# Designing a minibinder for an archaeal DUF814 protein

The target is a DUF814 domain-containing protein from Archaea.

Target sequence: MVKELKFREYFTSLGSLVLAGRNSKNNEEIVAQTEPEEIVLHTVKPGSPFVNIKDKKPTKQDILDAAIFCAKHSKDWRDNKEDVEVHIFKAKEIFKSKGMKEGTFGVKKFDVLKVKKFDIKKL

Starting minibinder sequence: EIDIEIKTPNFDLVIEEYDGEIIITLIVKNKSISEEEFEKLVKEAEELGLKNYAILSSDEDDEDIQIVFSLLLQQ

Structure prediction before any mutation:
């Protein structure tokens, strides 16, 4: 069961629900509650929420909106205030080897989207 | 099934079999390599036929660098 107090909740411009982790343990919970075909996002650099779009067929705008939210709450944005690169992948591509720390995951297959600083500033 | 773990003060190496692949996880501790050294390592591994999988970390204070490669098992 997912509680609102645990996750960041966002609605895209088209109304799709997006859940995001607040810390390492919370991101474990984000990943655990995904469905295989759902979209997940995380910045390329460390220190990002894991962001899950709770729509199995999100639009390109939903994905863009979620990527901007992901970047906005990332260490990369906080530190640099420049464009942020974001990984986009299906939850089924996530794996965890025994060497990986809490809140750290591997992803086998993904796309990369460069989120423009102009869009992140508007949020 | 392959399951090897080597831990040292400067790096950890985990080698395991997962879903038909050999997964090699190298953890370089205390940021002991530069971004340039990391990129070179990845490029050299790719030249040997290894894939570099993305490693995504939640920890903002993580000083370790994690590098994951895979080798597709014999077909």
């Amino acid at each position: 069961m997912v509680k609102e107090l645990k996750f960041r909740e966002y609605f895209t411009s088209l109304g799709s629900l997006v859940l995001a982790g607040r810390n390492s343990k919370n991101n474990e919970e984000i990943v655990a509650q995904t469905e295989p075909e759902e979209i997940v996002l995380h910045t390329v650099k460390p220190g990002s929420p894991f962001v899950n779009i709770k729509d199995k067929k999100p639009t390109k705008q939903d994905i863009l909106d979620a990527a901007i939210f992901c970047a906005k709450h990332s260490k990369d944005w906080r530190d640099n205030k420049e464009d942020v690169e974001v990984h986009i992948f299906k939850a089924k591509e996530i794996f965890k080897s025994k060497g990986m720390k809490e809140g750290t995951f591997g992803v086998k297959k993904f796309d990369v989207l460069k989120v423009k600083k102009f869009d992140i500033k508007k949020l | 099934e392959i399951d090897i773990e080597i831990k040292t003060p400067n790096f950890d190496l985990v080698i395991e079999e997962y879903d038909g692949e050999i997964i090699i996880t190298l953890i370089v501790k205390n940021k002991s390599i530069s971004e340039e050294e990391f990129e070179k390592l990845v490029k050299e591994a790719e030249e040997l036929g290894l894939k570099n999988y993305a490693i995504l970390s939640s920890d903002e204070d993580d000083e370790d660098i994690q590098i994951v490669f895979s080798l597709l098992l014999q077909q």

All structures and binding outcomes described here are computational predictions, and none has been measured experimentally.

## The target's K98–T104 stretch and central strands

The first variant combined Q66Y and Q74N and was predicted to improve binding. The starting binder could not be placed reliably on the target, but now Y66, on its fifth strand, lay against target M100 and T104 and hydrogen-bonded to the backbone of K101. N74 made no lasting contact. A broad ring with a polar tip plausibly suited this partly nonpolar surface, although the replacements were not tested separately. The variant became the working design.

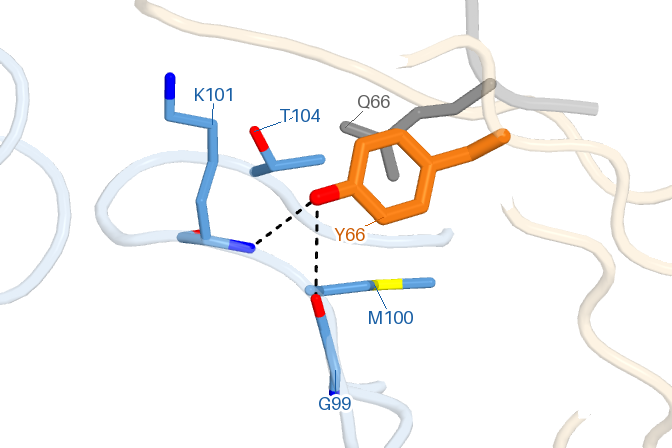
Q66Y beside target G99, M100, K101 and T104, with the old side chain gray, the new one orange and target residues blue. Only one of the repeated predictions is pictured each time, with dashes for its possible hydrogen bonds; the text follows the consensus of the predictions, so the two can differ.

Pairing E60P with Y66F was expected to reduce affinity. In a binder loop, P60 stayed against target K75 and reached G47, but gave up the glutamate's salt bridge to R78. F66, lacking a hydroxyl, lost the hydrogen bond to K101 and only grazed G99, M100 and T104. Either loss could have mattered, and the pair was dropped.

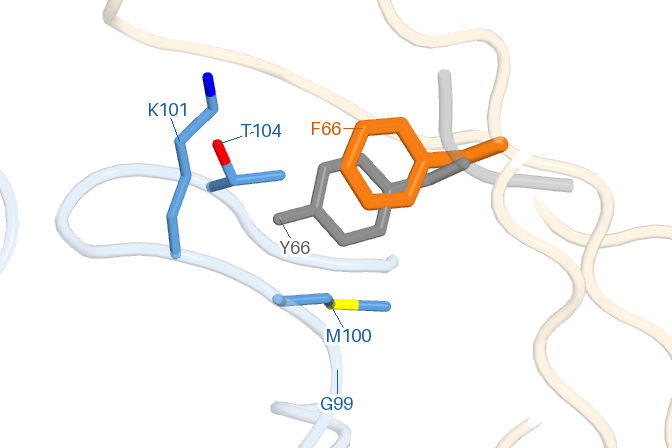
Y66F near target G99, M100, K101 and T104.

D3Y, on the binder's first strand, was predicted to be neutral. The aspartate had formed a salt bridge with target K98, whereas the tyrosine rested against that lysine, and binder T25 lost its packing with S97. Lysine offers a hydrocarbon stem as well as a charge, so one interaction may have compensated for the other. The working design kept D3.

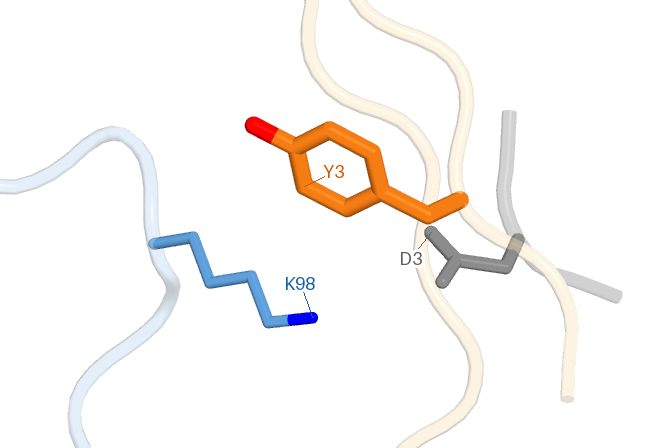
D3Y beside target K98.

T25E together with L56Q was predicted to impair binding. Binder T25 had hydrogen-bonded to target S97, while L56, on the fourth strand, had nestled among H42, F50, H87, F89 and V107. The variant could no longer be positioned with any certainty and was discarded. Burying a polar amide in that largely hydrophobic pocket would be costly, but the longer, charged side chain at 25 may also have contributed.

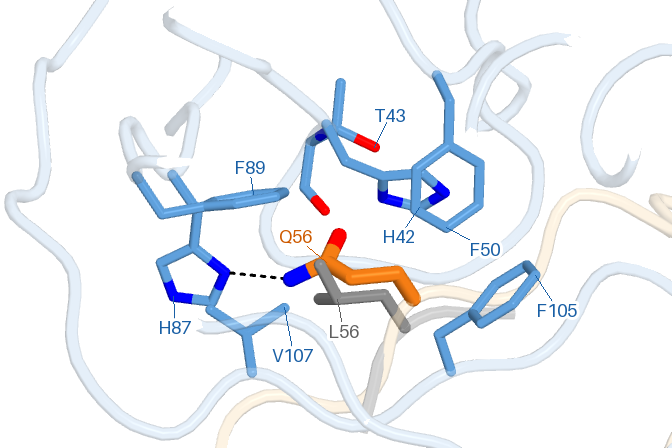
L56Q among target H42, T43, F50, H87, F89, F105 and V107.

## Around the target's K96 and G47

The combination of Y18Q and E60P was expected to enhance affinity, and both were carried forward. Y18, on the binder's second strand, had made no consistent contact, whereas Q18 hydrogen-bonded to the backbone of target K96. P60 lay against P46, G47 and K75, at the price of the salt bridge to R78, and binder D59 lost its own to K101. The new hydrogen bond or a stiffer loop may have outweighed these losses. E60P had now appeared with opposite outcomes, so its own effect remained uncertain.

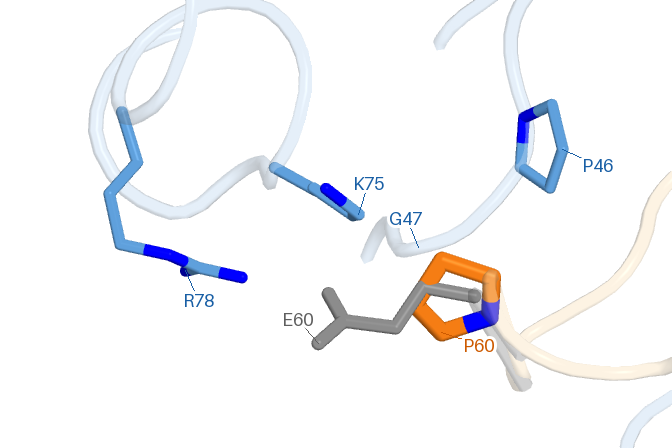
E60P near target P46, G47, K75 and R78.

S57D alone left predicted binding essentially unchanged. The aspartate preserved the serine's hydrogen bond to target T104 and its backbone pairing with G47, but the backbone bond to H42 disappeared. Neighboring binder S58 shifted from target S24 toward N27 and F50, while I23 and T25 loosened against F95 and S97. Either small polar residue seemed adequate, and S57 stayed for the time being.

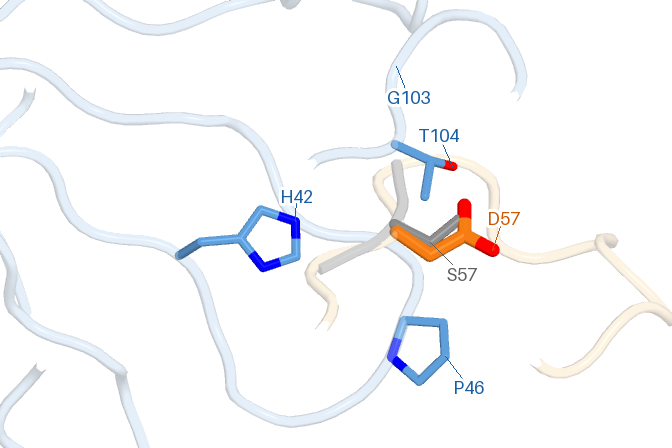
S57D near target H42, P46, G103 and T104.

## The target's M100, F95 and K108

Y66K was predicted to be deleterious and was not kept. The lysine still touched target T104 but lost the tyrosine's contact with M100 and its hydrogen bond to the K101 backbone. Several packing contacts elsewhere also faded. A narrow, flexible chain probably covered this surface less well than a ring, and it brought positive charge to a lysine-rich target loop.

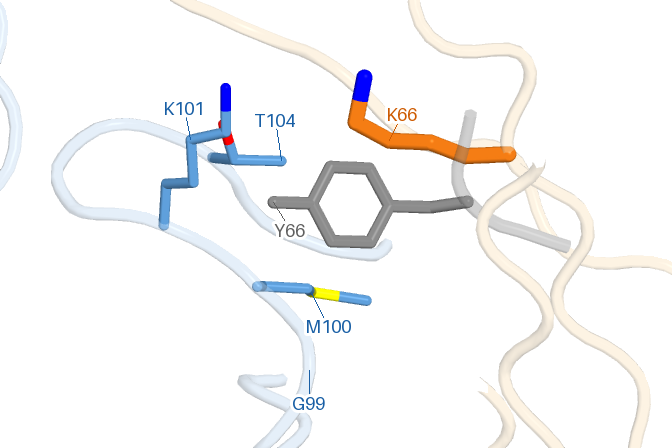
Y66K near target G99, M100, K101 and T104.

Y53K, in the loop before the binder's fourth strand, was expected to hurt. Y53 had lain against both F95 and K108 of the target, but the lysine retained only F95. The salt bridge between binder E21 and K108 vanished too, as did the packing of I23 and T25. Losing the ring's contact with K108, perhaps compounded by charge repulsion, was a likely cause. The tyrosine stayed.

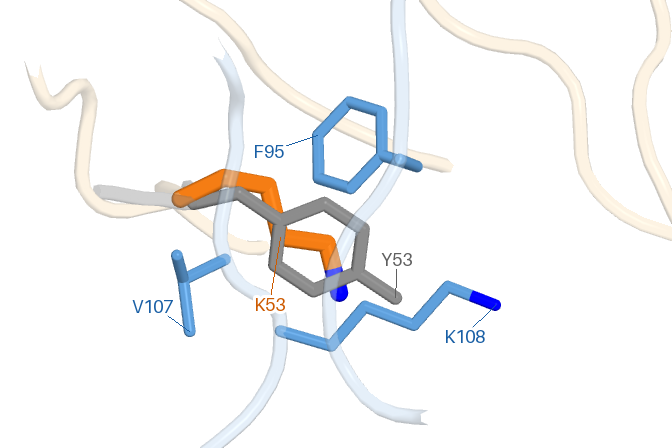
Y53K near target F95, V107 and K108.

A variant carrying E21Y and Y66F was predicted to impair binding severely. On the binder's third strand, Y21 offered nothing in place of the glutamate's salt bridge to target K108. F66 held on to M100 but lost T104 and the hydrogen bond to K101. Two separate sites were thus disturbed at once, and their shares of the loss could not be distinguished. Neither replacement was adopted.

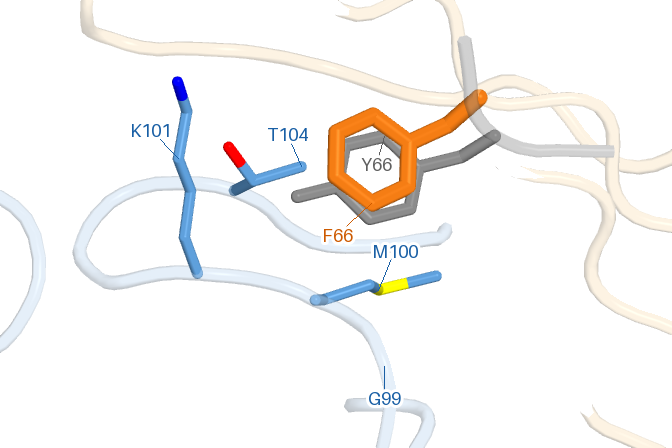
Y66F beside target G99, M100, K101 and T104.

## The target's S97 loop and the binder's sheet

E16W with L56I was expected to reduce affinity, so the working design stood. Binder E16 had hydrogen-bonded to target S97 and the backbone of K98, whereas tryptophan simply leaned on K98. I56 kept the leucine's pocket partners and its backbone pairing with F105. The lost polar interactions were the more visible explanation, though a β-branched residue can fit less well even while touching the same neighbors.

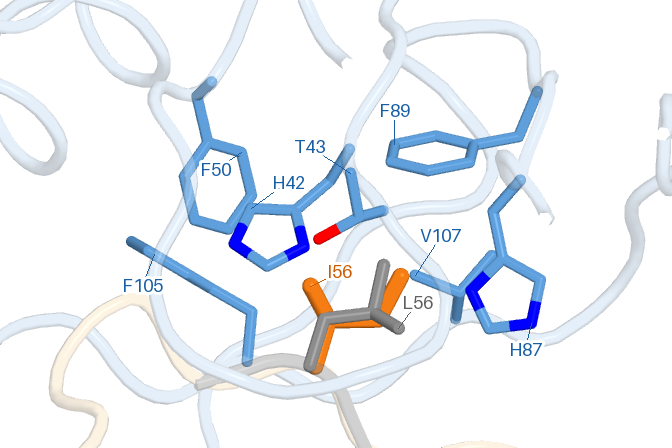
L56I among target H42, T43, F50, H87, F89, F105 and V107.

The replacements Q18N and D59S were together predicted to be deleterious and were set aside. Binder N18 did not maintain the hydrogen bond to the target K96 backbone, plausibly because asparagine is one methylene shorter than glutamine. S59, like D59, only brushed S24, P46 and G47, and P60 drew away from P46. The contacts pointed toward position 18 without proving it responsible.

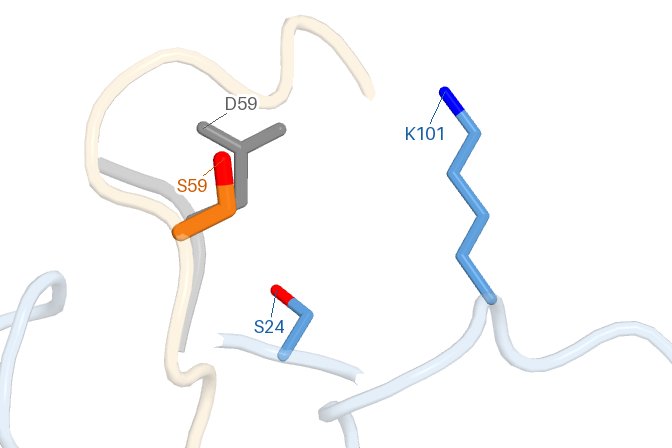
D59S near target S24 and K101.

S70G, on the binder's fifth strand, was predicted to improve binding and joined the working design. Neither serine nor glycine contacted the target consistently. Elsewhere, binder D59 regained its salt bridge with target K101, while I23 lost touch with F95. A small adjustment of the binder's sheet was possible, but the contacts did not clearly explain the result.

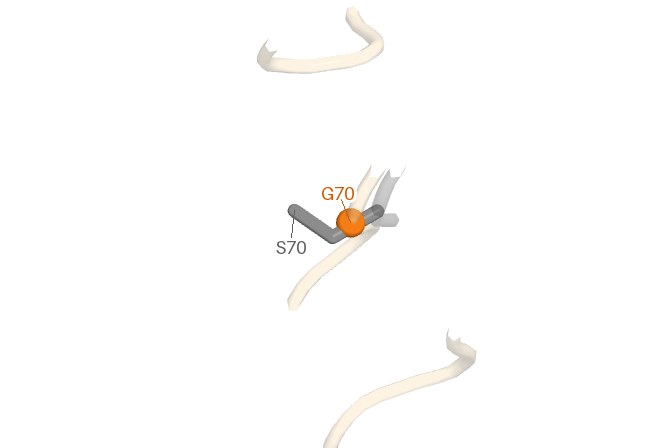
S70G, with no target residue close enough to be drawn.

Y53S was expected to reduce affinity sharply and was rejected. Like lysine before it, the serine kept contact with target F95 but not K108. Binder I23 returned to F95, and D64 replaced D59 as the partner of K101. Because an uncharged residue also fared poorly, repulsion could not be the whole story at position 53. More likely, the site needed a broad side chain spanning F95 and K108.

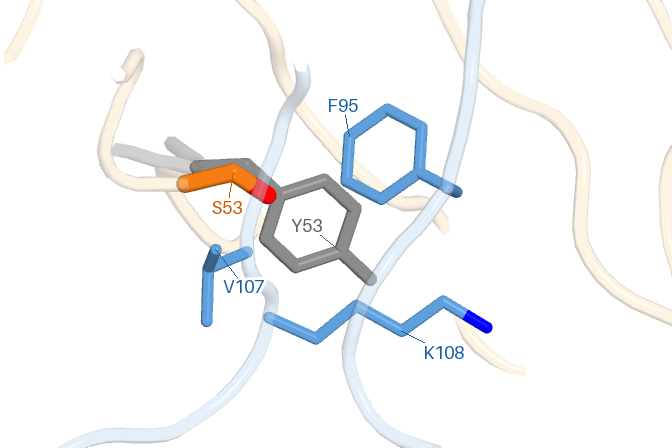
Y53S near target F95, V107 and K108.

Introducing E16V and E21K was predicted to impair binding. Binder V16 still touched target K98 but could not reproduce the glutamate's hydrogen bonds, and K21 put a positive charge beside K108 where a salt bridge had been. T25 also lost its hold on S97. New interactions, from binder E5 to K98 and from Q18 to S97, apparently did not compensate, and both glutamates were retained.

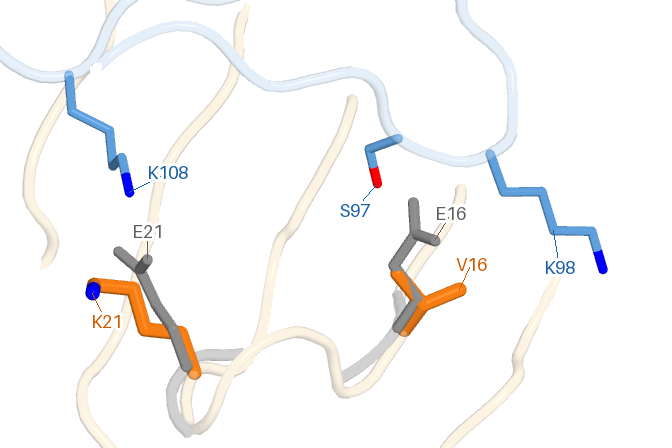
E16V and E21K near target S97, K98 and K108.

## Along the binder's fourth strand

L41I combined with S57D was predicted to be neutral. Position 41, in the binder's helix, made no persistent target contact with either side chain. D57 again kept the bonds to target G47 and T104 and lost the one to H42, this time also touching P46 as binder P60 withdrew from it. The exchange seemed roughly even, and the working design was left as it was.

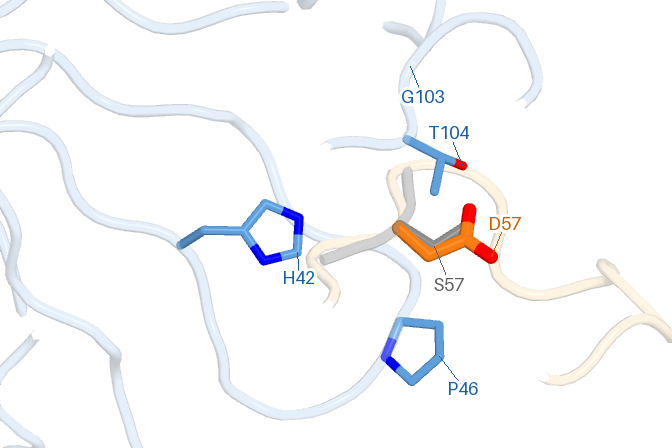
S57D beside target H42, P46, G103 and T104.

I55A paired with S57D was expected to help, and this variant became the working design. Binder I55 had only skimmed target M100, T104, F105 and G106, and alanine remained in light contact with M100 and F105. D57 kept the bonds to G47 and T104. Binder S58 settled against N27 and F50 and I23 returned to F95, although Y66 lost its hydrogen bond to K101.

Since S57D had twice appeared neutral, the smaller residue at 55 may have let the strand seat better, alone or in concert with D57. I55A was never tested by itself.

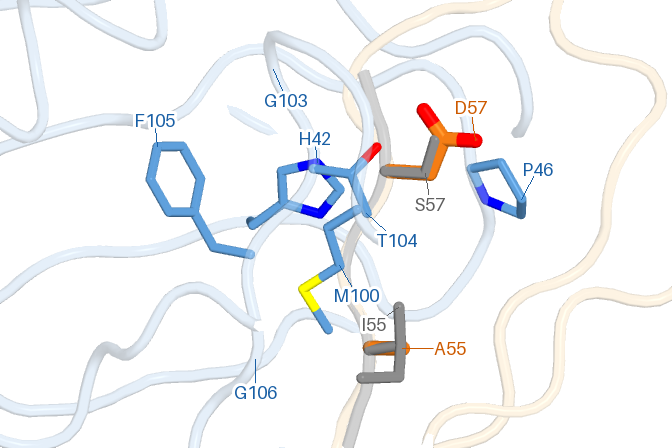
S57D and I55A near target H42, P46, M100, G103, T104, F105 and G106.

A54F was predicted to be deleterious. The phenylalanine preserved the alanine's backbone pairing with target V107 and its contact with F110, and also reached V44 and H87. Farther along, however, binder S58 slipped from N27 and F50 back toward S24. The bulky ring may have displaced the strand, showing that added contact need not mean a better fit. A54 stayed.

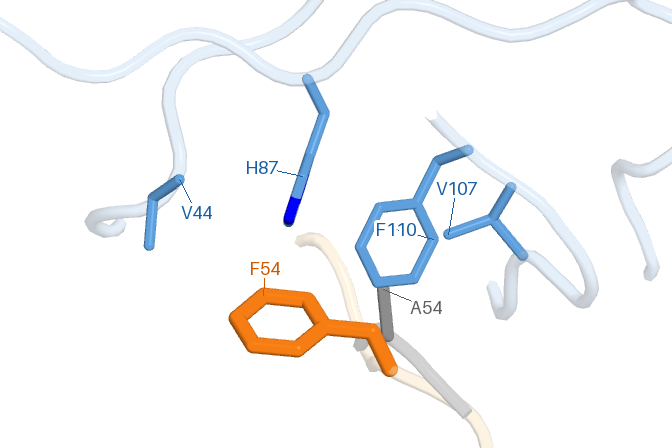
A54F among target V44, H87, V107 and F110.

The double replacement I23F and Y53F was expected to hurt and was not adopted. Binder F23 kept the contact with target F95 and extended to K108, while F53 touched both, just as tyrosine had. S58 lost contact with F50. These contacts left the outcome largely unexplained, though crowding between the rings or loss of the hydroxyl was possible.

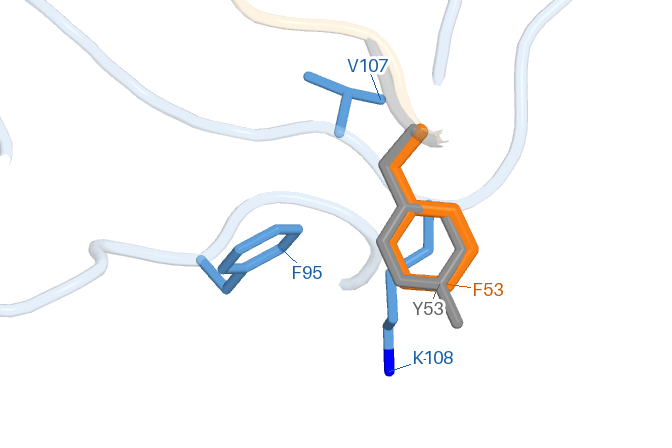
Y53F near target F95, V107 and K108.

## The resulting design

The best design overall carried Y18Q, I55A, S57D, E60P, Q66Y, S70G and Q74N. It was predicted to bind far better than the starting sequence, with a confidently modelled interface.

Final sequence: EIDIEIKTPNFDLVIEEQDGEIIITLIVKNKSISEEEFEKLVKEAEELGLKNYAALDSDPDDEDIYIVFGLLLNQ

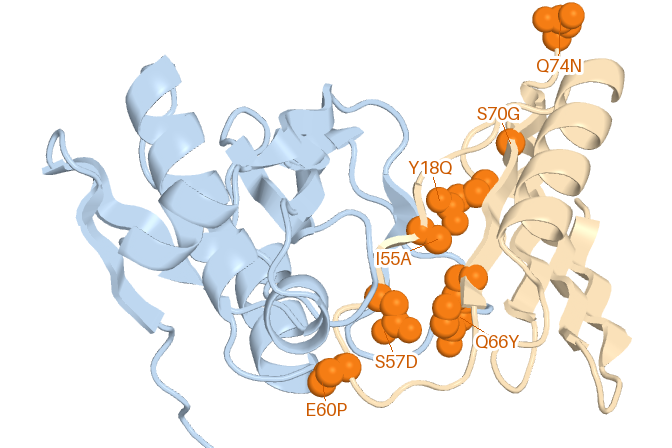
The whole final complex, with the target pale blue, the binder pale orange and side chains that differ from the start as orange spheres.

## What the target wants from a binder

The predictions favored an interface built on the binder's fourth strand, with the backbones of A54, L56 and D57 bonded to target V107, F105 and G47, and the following S58 bonded to G103. Leucine at 56 filled the pocket of target H42, F50, H87, F89 and V107. Small residues suited 54 and probably 55, and either serine or aspartate served at 57.

On the flanks, the models favored tyrosine at binder 53, spanning target F95 and K108, and at 66, covering M100 and T104. Binder I23 and V68 added hydrophobic contact around F95. Every variant replacing either tyrosine fared worse, although the hydrogen bond from Y66 proved dispensable in the best model.

At the polar rim, the preferred design placed acidic residues opposite target lysines: E21 at K108, D62 at K101 and D3 at K98, where tyrosine was also tolerated. Binder E16, Q18 and T25 supplied hydrogen bonds to target K96–K98.

The predictions argued most directly against lysine at 53 or 66, serine at 53 and a bulky ring at 54. On the weaker evidence of paired replacements, they also discouraged a polar residue at 56, a shorter one at 18, and giving up the glutamates at 16 and 21.